Mutations in an antibody Fv modelled against a Tepidibacillus DUF1450 protein

The target was the DUF1450 domain-containing protein from Tepidibacillus: MEKKHSIEFCSANLLNGSKKVYDQLKEKENINLYEFGCLGHCRQCIRTLFAMVDDQYVSAESVEALYVEIMKRVEDR

The starting Fv, numbered sequentially along each chain, was: VH: EVKLQESGPSLVKPSQTLSLTCSVTGDSVSSNIWSWIRQFPGNRLEYMGFVDPDGEAEYNPSLKSRISITRDTSKNQYYLDLNSVTTEDTAVYYCANFMLSYWGQGTTVTVSS VL: DIELTQSPATLSVTPGNSVSISCRASQSLTTETGSQLLFWYQQKSHESPRLLIKYASTLMSGIPSRFSGSGSGTDFTLSINSVETEDLAVYFCQQSFSFPPTFGGGTKLEIK

Predicted structure:
Amino acid sequence: MEKKHSIEFCSANLLNGSKKVYDQLKEKENINLYEFGCLGHCRQCIRTLFAMVDDQYVSAESVEALYVEIMKRVEDR
Amino acid sequence: EVKLQESGPSLVKPSQTLSLTCSVTGDSVSSNIWSWIRQFPGNRLEYMGFVDPDGEAEYNPSLKSRISITRDTSKNQYYLDLNSVTTEDTAVYYCANFMLSYWGQGTTVTVSS
Amino acid sequence: DIELTQSPATLSVTPGNSVSISCRASQSLTTETGSQLLFWYQQKSHESPRLLIKYASTLMSGIPSRFSGSGSGTDFTLSINSVETEDLAVYFCQQSFSFPPTFGGGTKLEIK
């Protein structure tokens, strides 16, 4: 059927603030959400918010900015 | 599509540094996280490490004193340097993306006198 | 490091029959949000690994529907319904729960 997008969040980044974006995306039916363990990326998890969107690294300085960047990529598809 | 291609020497002498290149097409090396993995004779796979969009790397602790992963954004390439190799480093070396969803073809490196 | 134990090491099967491959983790691979951080790869002779299934049960685009994944926590299964001759390969599980990612020892699928 229609292809769903994969959006993946690092466990440590979720604790540092990206959980709010994760929760906002739960309502989207064309999005599959996943969490992956901290893969040694802890320094970036403290300083920025990020997610993997269809295998692409996406980062932003705020919850609102990250959400916007993610939505640009899933709506363009 | 994104394509990854490994290149470098196929034979390295013990105690030397193994240096490999991954050429990336279809994506920018500076806009993603990129990995190195190796496969030993007998099929065992070992994740080696990655480099992120800021140029920072993280390494498997088993290799931490010998490994360096770097990049050159102008050439759209990233690199593996493994110091002080022994015959135990003989393997097929792969580059791959962070989530390991696409891999290069692999390059065989033999460490031998 | 998280250890992944695959069984069996080798399977022989007649085309058209179904098989299952087990992967057992030394600790739970379930995150707080419920993700199962277990992945399955196929590697044919002289080829690089190919991701078949992500997050235990999500089939990758372009992978035949005869492949499926199941399981949670520490016990995971890759199933191939109605095996075809092109399925001759070594199959690996891999975890991304903790760094470094680690792989199972592989299961060689032979076709009779």
């Amino acid at each position: 059927m229609e292809k769903k997008h994969s959006i993946e969040f690092c466990s440590a980044n979720l604790l540092n603030g990206s959980k709010k974006v994760y929760d906002q995306l739960k309502e989207k039916e064309n999005i599959n959400l996943y969490e992956f363990g901290c893969l040694g990326h802890c320094r970036q998890c403290i300083r920025t918010l990020f997610a993997m969107v269809d295998d692409q690294y996406v980062s932003a300085e705020s919850v609102e900015a990250l959400y916007v960047e993610i939505m640009k990529r899933v709506e363009d598809r | 599509e994104v394509k990854l291609q490994e290149s470098g020497p196929s034979l390295v002498k013990p105690s030397q540094t193994l240096s490999l290149t991954c050429s990336v097409t279809g994506d920018s090396v500076s806009s993603n996280i990129w990995s190195w993995i190796r496969q030993f004779p007998g099929n065992r796979l070992e994740y080696m490490g990655f480099v992120d969009p800021d140029g920072e790397a993280e390494y498997n602790p088993s290799l931490k004193s010998r490994i360096s992963i770097t990049r050159d954004t102008s050439k759209n390439q990233y690199y593996l340097d493994l110091n002080s190799v022994t015959t135990e480093d003989t393997a097929v070396y792969y580059c791959a993306n962070f989530m390991l969803s696409y891999w290069g073809q692999g390059t065989t490196v033999t460490v031998s006198s | 490091d998280i250890e992944l134990t695959q069984s069996p090491a080798t399977l022989s099967v007649t085309p058209g029959n179904s098989v299952s491959i087990s992967c057992r983790a030394s600790q739970s691979l379930t995150t707080e949000t419920g993700s199962q951080l277990l992945f399955w790869y196929q590697q044919k002779s002289h080829e690089s690994p190919r991701l078949l299934i992500k997050y235990a049960s999500t089939l990758m685009s372009g992978i035949p529907s005869r492949f499926s994944g199941s399981g949670s926590g520490t016990d995971f299964t890759l199933s191939i319904n109605s095996v075809e001759t092109e399925d001759l390969a070594v199959y690996f599980c891999q975890q991304s729960f903790s760094f470094p990612p680690t792989f199972g020892g592989g299961t060689k699928l032979e076709i009779k």

Every structure and every effect on binding described here was predicted by computer, and none was measured.

The first trial made heavy S31W in CDR-H1, where the serine only grazed the target's Gln56 and Tyr57. With this mutation, predicted affinity was preserved. The tryptophan brushed the target's Tyr57 and nothing more, so its large ring apparently found no surface to settle against. The starting design remained the parent.

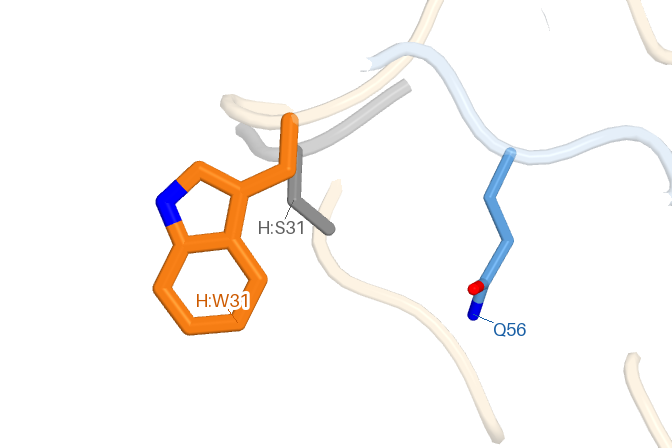
Heavy S31W beside the target's Gln56, with the old side chain in gray, the new one in orange and target residues in blue. In every panel, a dashed line is a polar contact in that particular model; the discussion ignores those that don't recur across predictions.

Next came light T31V in CDR-L1. The threonine both hydrogen-bonded to the target's Glu35 and packed against it. The T31V variant was predicted to be a stronger binder than the parent. Valine, which has nearly the same shape with a methyl in place of the hydroxyl, kept the packing and gave up the hydrogen bond. Across the interface, heavy Ile33 and Asp52 engaged the target's His41, and heavy Phe50 reached its Gly40. The hydroxyl was evidently dispensable, perhaps because light Thr33 also bonded to that glutamate, and the whole Fv may have seated a little differently without it. This variant became the parent.

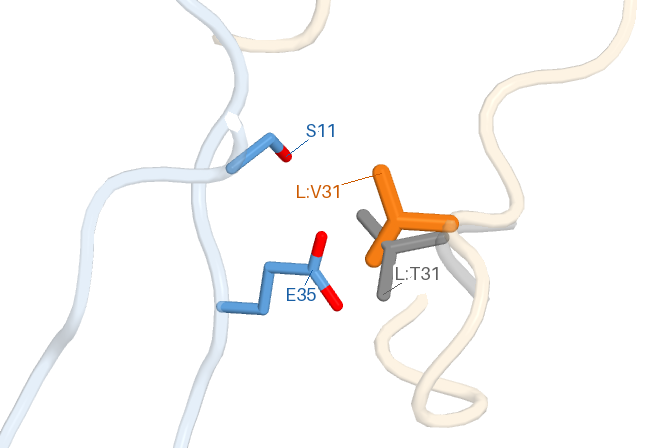
Light T31V with the target's Ser11 and Glu35.

Heavy P53G removed a CDR-H2 proline that rested on the target's Tyr57. The binder bearing it underperformed the parent in the predictions. Glycine made no lasting contact with the target. Proline stacks well on aromatic rings and also stiffens a loop, and both benefits were probably lost. The mutation was dropped.

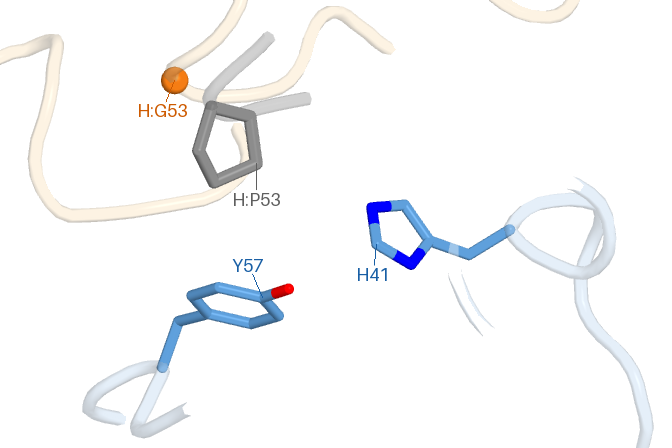
Heavy P53G with the target's His41 and Tyr57.

Light Y55F altered a CDR-L2 tyrosine that hydrogen-bonded to the target's Glu8 and packed on both Glu8 and Tyr34, two strand residues. Where this mutation was made, computed affinity slipped. Phenylalanine retained the packing but had no hydroxyl to offer. Light Lys54 formed a salt bridge with the target's Glu8, while heavy Met99 lost touch with its Phe36. The likely lesson was that the tyrosine's hydrogen bond mattered and that a neighboring lysine could not replace it. The tyrosine stayed.

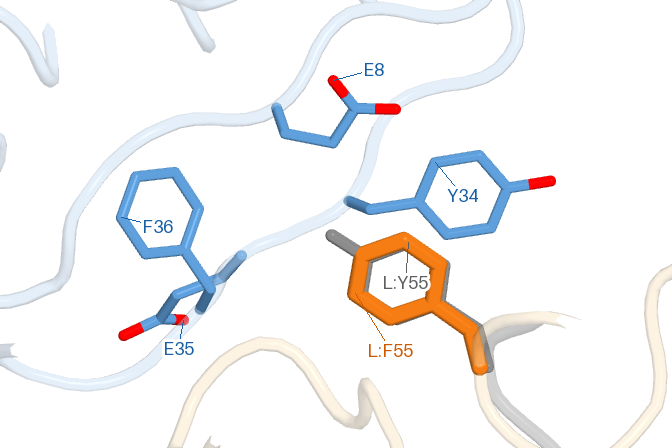
Light Y55F with the target's Glu8, Tyr34, Glu35 and Phe36.

The following trial combined heavy S101N/light Y55F. The serine, in CDR-H3, hydrogen-bonded to the target's Asp55, and the tyrosine held the target's Glu8 and Tyr34 as before. This variant was predicted to be a far weaker binder than the parent. Heavy Asn101 still bonded to the target's Asp55, and light Phe55 behaved as it had alone. Heavy Phe50 moved from the target's His41 to its Leu39, and heavy Glu56 packed on its Arg43. Since the loss exceeded that of Y55F by itself, the asparagine seemed to add a cost, possibly because a longer side chain could keep the bond only by displacing its surroundings. Neither mutation was kept.

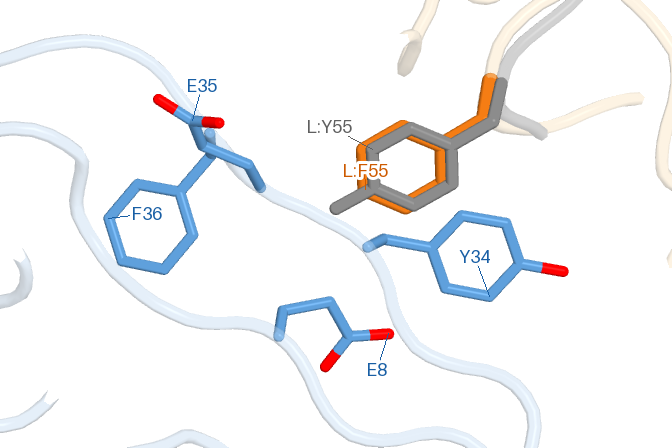
Light Y55F, one of the two mutations in this trial, with the target's Glu8, Tyr34, Glu35 and Phe36.

Light S35T changed a CDR-L1 serine that packed on the target's Glu35 and hydrogen-bonded to its backbone. In the model, the binder bearing S35T fell far short of the parent. Threonine kept the backbone bond but packed on the target's Tyr34 instead, and heavy Ile33, Phe50 and Asp52 all lost their hold on the target's His41. A branch so close to the binder's backbone may have crowded the target strand and tilted the Fv enough to disturb the heavy chain. The parent was unchanged.

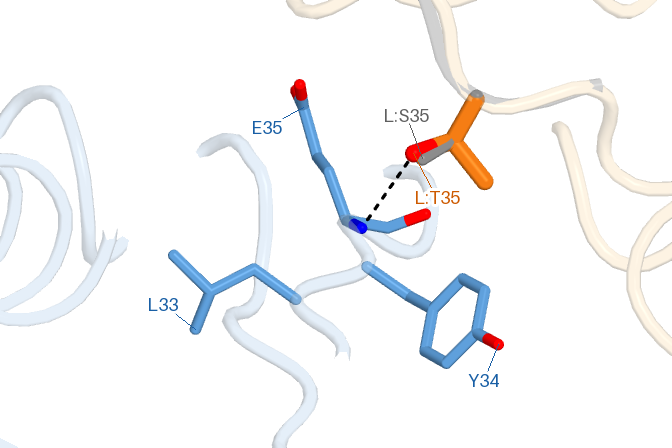
Light S35T with the target's Leu33, Tyr34 and Glu35.

Heavy I33T replaced a CDR-H1 isoleucine that spanned the target's His41 and Tyr57. With threonine there, predicted affinity declined. The new residue reached only the histidine. Heavy Phe98 picked up a contact with that histidine too, but heavy Asp52 let go of it, and heavy Met99 left the target's Glu8. A shorter, more polar side chain was probably a poor bridge between two rings, and the isoleucine was retained.

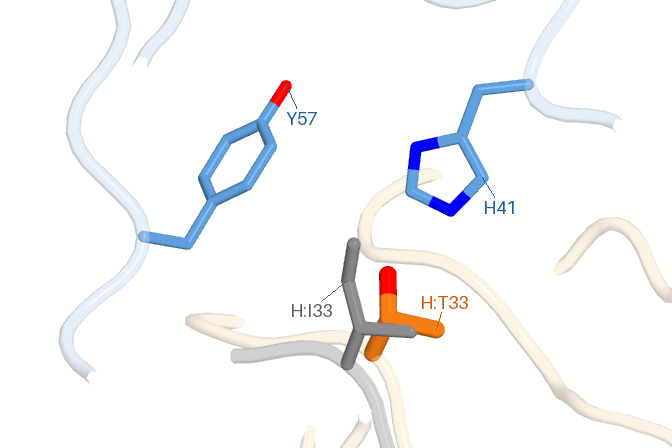
Heavy I33T with the target's His41 and Tyr57.

Light F99Y added a hydroxyl to a CDR-L3 phenylalanine that packed on the target's Leu39. The F99Y variant was computed to bind more weakly than the parent. Tyrosine touched the target's Leu39 and Gly40, but its hydroxyl found no hydrogen bond on the target. Heavy Asp52 switched its bond from the target's His41 to Gln44, and heavy Asp54 gained a salt bridge with the target's Arg47. An unsatisfied polar group beside a hydrophobic patch could explain why these new contacts did not pay off. The mutation was set aside.

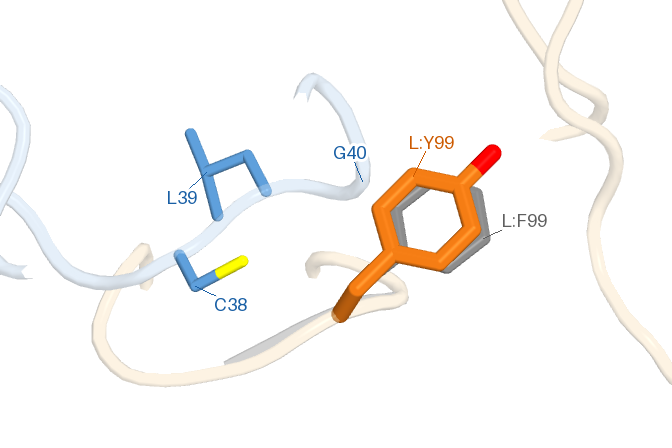
Light F99Y with the target's Cys38, Leu39 and Gly40.

Light F97L, also in CDR-L3, exchanged a phenylalanine that scarcely met the target's Gly37 and Cys38. The binder bearing it was predicted to outperform the parent. The backbone of light Leu97 now hydrogen-bonded to the backbone of the target's Cys38. Because that bond involved no side-chain atoms, any help from leucine was presumably indirect, such as letting the two loops lie closer together. F97L joined T31V in the parent.

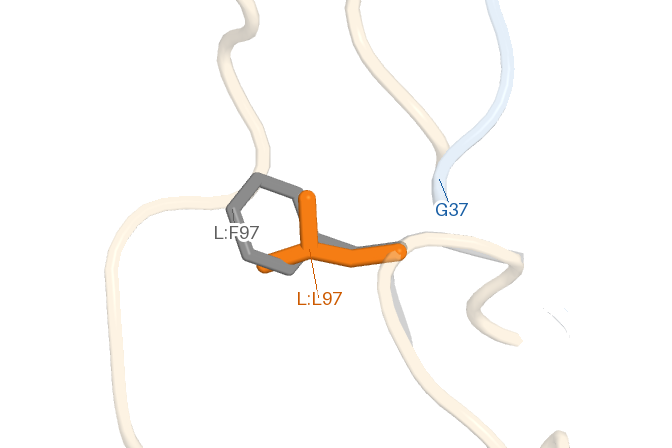
Light F97L beside the target's Gly37.

Heavy M99L changed a CDR-H3 methionine that lay against the target's Glu8, Phe36 and Leu39. Where leucine took its place, modelled affinity held steady. It kept the contacts with the target's Glu8 and Phe36 and traded Leu39 for Met52. This largely hydrophobic site appeared to accept either of two similarly sized nonpolar side chains. The parent kept its methionine.

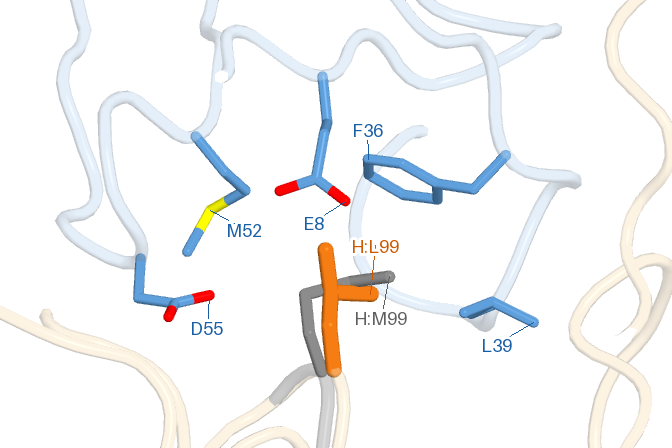
Heavy M99L with the target's Glu8, Phe36, Leu39, Met52 and Asp55.

Light E32S removed a CDR-L1 glutamate that made only glancing contact with the target's Glu35. The E32S variant was no different from the parent in predicted binding. Serine was equally peripheral, and a distant salt bridge between heavy Glu58 and the target's Arg43 disappeared. Separating two acids might have been expected to help, but they were probably too loosely associated for it to matter. The mutation was not carried forward.

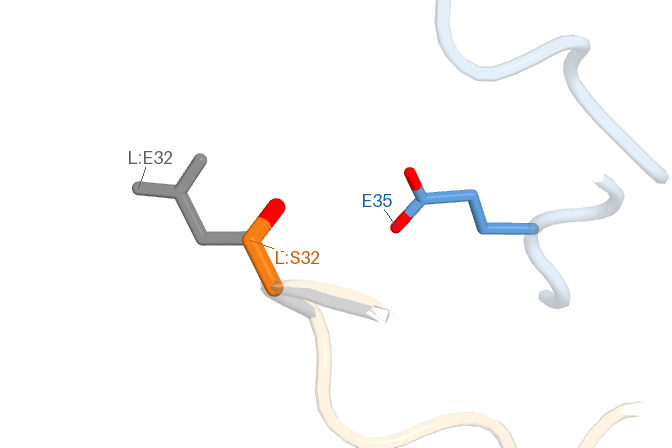
Light E32S beside the target's Glu35.

Light S35D/L37N changed two CDR-L1 residues together. The serine packed on the target's Glu35 and bonded to its backbone, and the leucine packed on the target's Phe36. The binder bearing the pair outperformed the parent in the predictions. Light Asp35 kept the backbone hydrogen bond, though not the packing. Light Asn37 added another bond to the same target residue's backbone while staying against the target's Phe36, and heavy Met99 gained contact with the target's Met52. Asparagine is close to leucine in size and can satisfy exposed backbone groups on a strand, while aspartate lacks the early branch of the threonine tried before. Either could have contributed, as neither was tested alone. Both entered the parent.

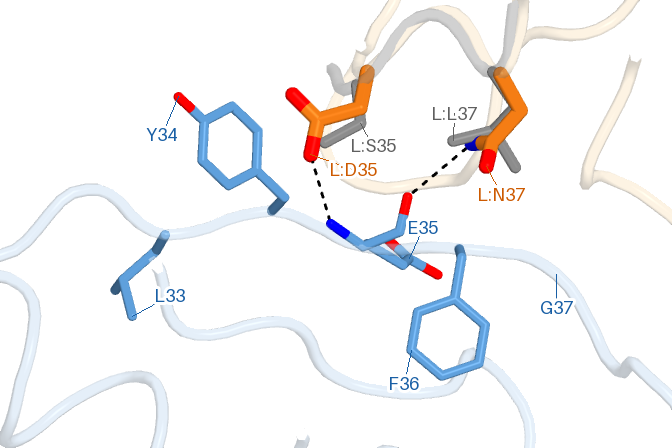
Light S35D/L37N along the target's Leu33, Tyr34, Glu35, Phe36 and Gly37.

Light V31H revisited the valine packed on the target's Glu35. With histidine in its place, predicted affinity fell sharply. The histidine itself was well connected, hydrogen-bonding to the target's Ser11 and Glu35 and packing on its Glu35 and Phe36. However, light Thr33 lost its packing on the target's Tyr22 and its backbone bond to the target's Glu35, and light Leu97 lost its bond to the target's Cys38. The larger ring seemed to make its own contacts by displacing those of two light-chain loops. Valine stayed.

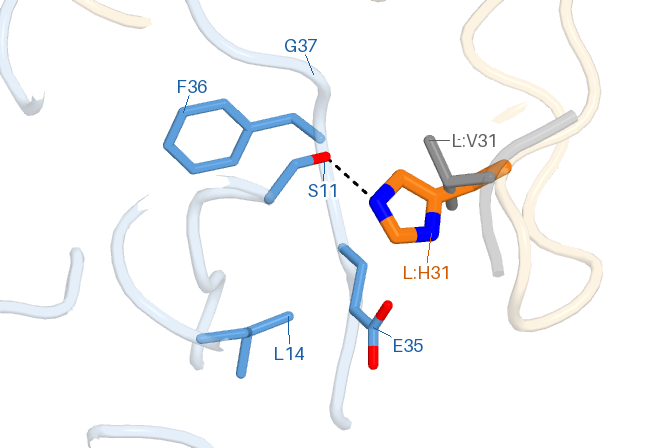
Light V31H with the target's Ser11, Leu14, Glu35, Phe36 and Gly37.

Heavy S31L/light Y55W paired a change at the serine skimming the target's Gln56 and Tyr57 with one at the tyrosine bonded to the target's Glu8 and packed on its Tyr34. This variant was modelled as a weaker binder than the parent. The leucine hardly reached the target's Tyr57. The tryptophan spread over the target's Glu8, Tyr34, Glu35 and Phe36 but made no hydrogen bond. Heavy Asp54 and Glu56 gained polar contacts with the target's Gln44 and Arg43, respectively, while heavy Asp52 lost its bond to the target's His41. Heavy position 31 had already tolerated a large residue, so suspicion fell on the tryptophan, although this trial could not separate the two. Both were discarded.

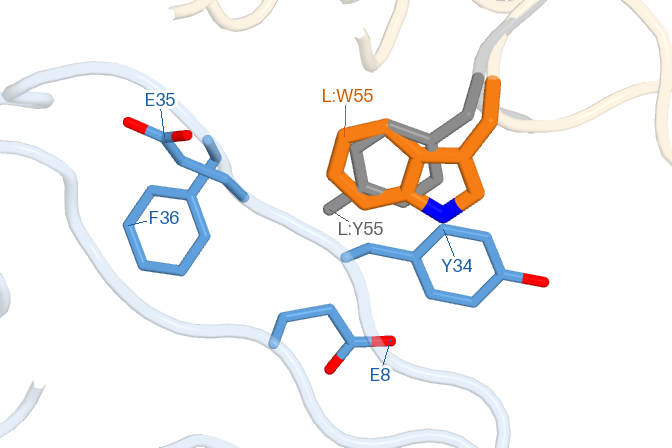
Light Y55W, one of the two mutations in this trial, with the target's Glu8, Tyr34, Glu35 and Phe36.

Heavy F50G/light L97F removed a CDR-H2 ring that packed on the target's Gly40 and His41, and restored the original residue at the light position bonded through its backbone to the target's Cys38. The binder bearing both was predicted to perform like the parent. Glycine was left with only a faint contact to the target's His41. Heavy Asp52 turned from that histidine to the target's Gln44, which heavy Asp54 also bonded. Light Phe97 kept the backbone bond, showing that it did not strictly require leucine. The new bonds may have offset the lost packing, but the contacts did not clearly explain the tie or reveal either mutation's separate effect. The parent stood.

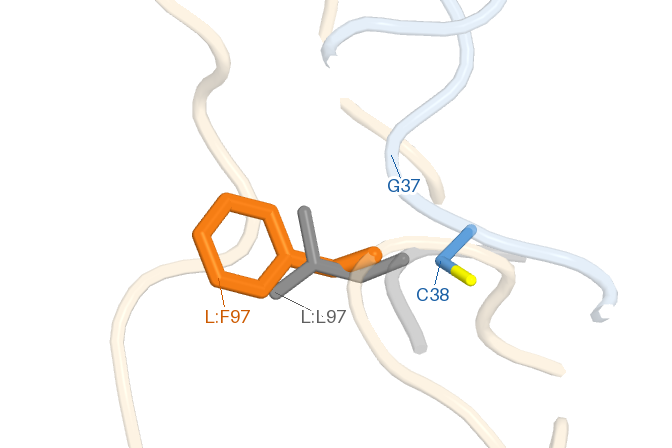
Light L97F, one of the two mutations in this trial, with the target's Gly37 and Cys38.

Light Y55P returned to the tyrosine that lay on the target's Glu8 and Tyr34 and bonded to the glutamate. Where proline was introduced, computed affinity dropped steeply. It packed only on the target's Tyr34. Light Lys54 formed a salt bridge with the target's Glu8 and light Thr58 engaged its Tyr34, but these did not compensate. Proline gave up the aromatic ring as well as the hydroxyl and may have strained the loop, which would account for a larger loss than with phenylalanine. It was not adopted.

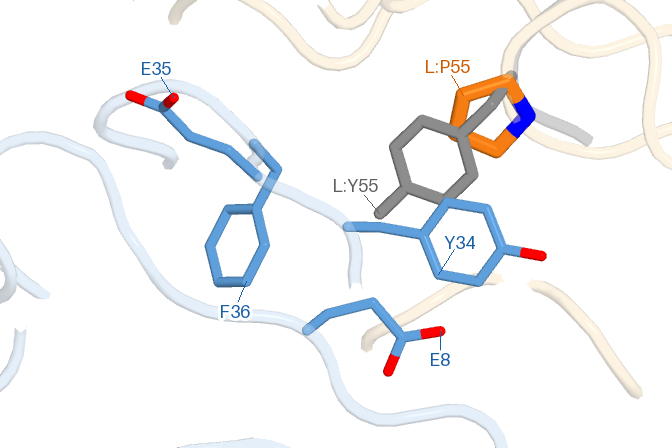
Light Y55P with the target's Glu8, Tyr34, Glu35 and Phe36.

Light Y55W was then made alone, replacing the same tyrosine at the target's Glu8 and Tyr34. The Y55W variant was predicted to bind less strongly than the parent. Tryptophan again covered the target's Glu8, Tyr34, Glu35 and Phe36 without a hydrogen bond. Light Asp35 gained packing on the target's Tyr34, but light Lys54 lost it, and heavy Met99 came off the target's Glu8. This mutation was therefore sufficient to explain the earlier result with heavy S31L. Every replacement for the tyrosine had lost the bond to the glutamate, and extra ring area apparently could not make up for it. The parent was retained.

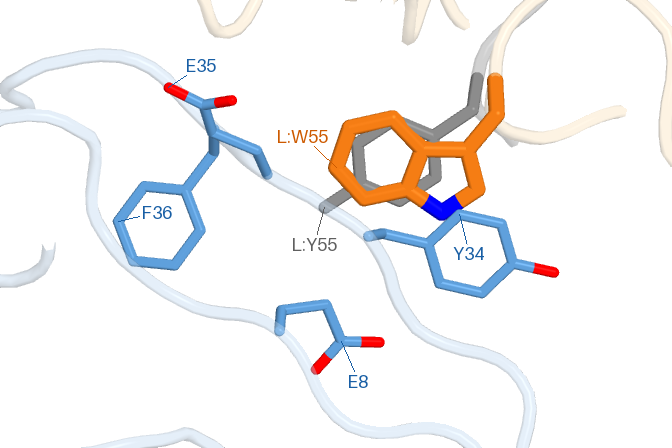
Light Y55W with the target's Glu8, Tyr34, Glu35 and Phe36.

The best design carried light T31V/S35D/L37N/F97L and an unchanged heavy chain. It was predicted to bind far better than the starting design, and its interface was modelled with confidence.

Its sequence was: VH: EVKLQESGPSLVKPSQTLSLTCSVTGDSVSSNIWSWIRQFPGNRLEYMGFVDPDGEAEYNPSLKSRISITRDTSKNQYYLDLNSVTTEDTAVYYCANFMLSYWGQGTTVTVSS VL: DIELTQSPATLSVTPGNSVSISCRASQSLTVETGDQNLFWYQQKSHESPRLLIKYASTLMSGIPSRFSGSGSGTDFTLSINSVETEDLAVYFCQQSLSFPPTFGGGTKLEIK

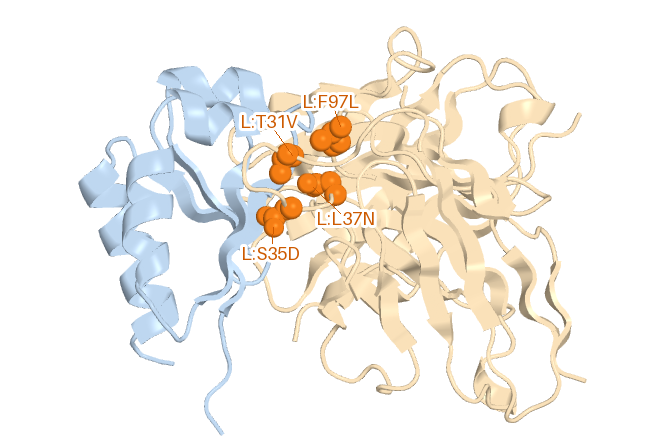
The whole final complex, with the target in pale blue, the binder in pale orange and the side chains that differ from the start as orange spheres.

Overall, the predictions favored a light chain fitted closely along the target's strand and loop from Tyr34 to Gly40. Around the target's Glu35, they favored a compact nonpolar valine at light 31 and the Asp35/Asn37 pair bonding to the target's backbone, with light Thr33 left in place. Light positions 96, 97 and 99 made backbone bonds to the target's Gly37 and Cys38, with leucine preferred at 97 when changed alone. Light 55 called for tyrosine, whose ring packed on the target's Glu8 and Tyr34 while its hydroxyl bonded to the glutamate.

On the target's hydrophobic patch of Phe36, Leu39 and Met52, the favored design placed nonpolar side chains: heavy Phe98, methionine or leucine at heavy 99, and light Phe99. The target's Tyr57 was best served by heavy Pro53 and Ile33, the latter also reaching its His41, and the target's Asp55 seemed to prefer a small serine at heavy 101. Heavy Asp52 bonded to the target's His41, a bond that several weaker variants lost, though one lost it at no predicted cost. Heavy 31 and light 32 were peripheral and offered no gain.

The predictions argued against bulk at light 31, threonine at light 35, a hydroxyl on the ring at light 99, trimming heavy 33 or 53, and any of the tested replacements for light Tyr55. Additional contacts at a mutated residue were a poor guide, since they often came at the expense of contacts elsewhere in the interface.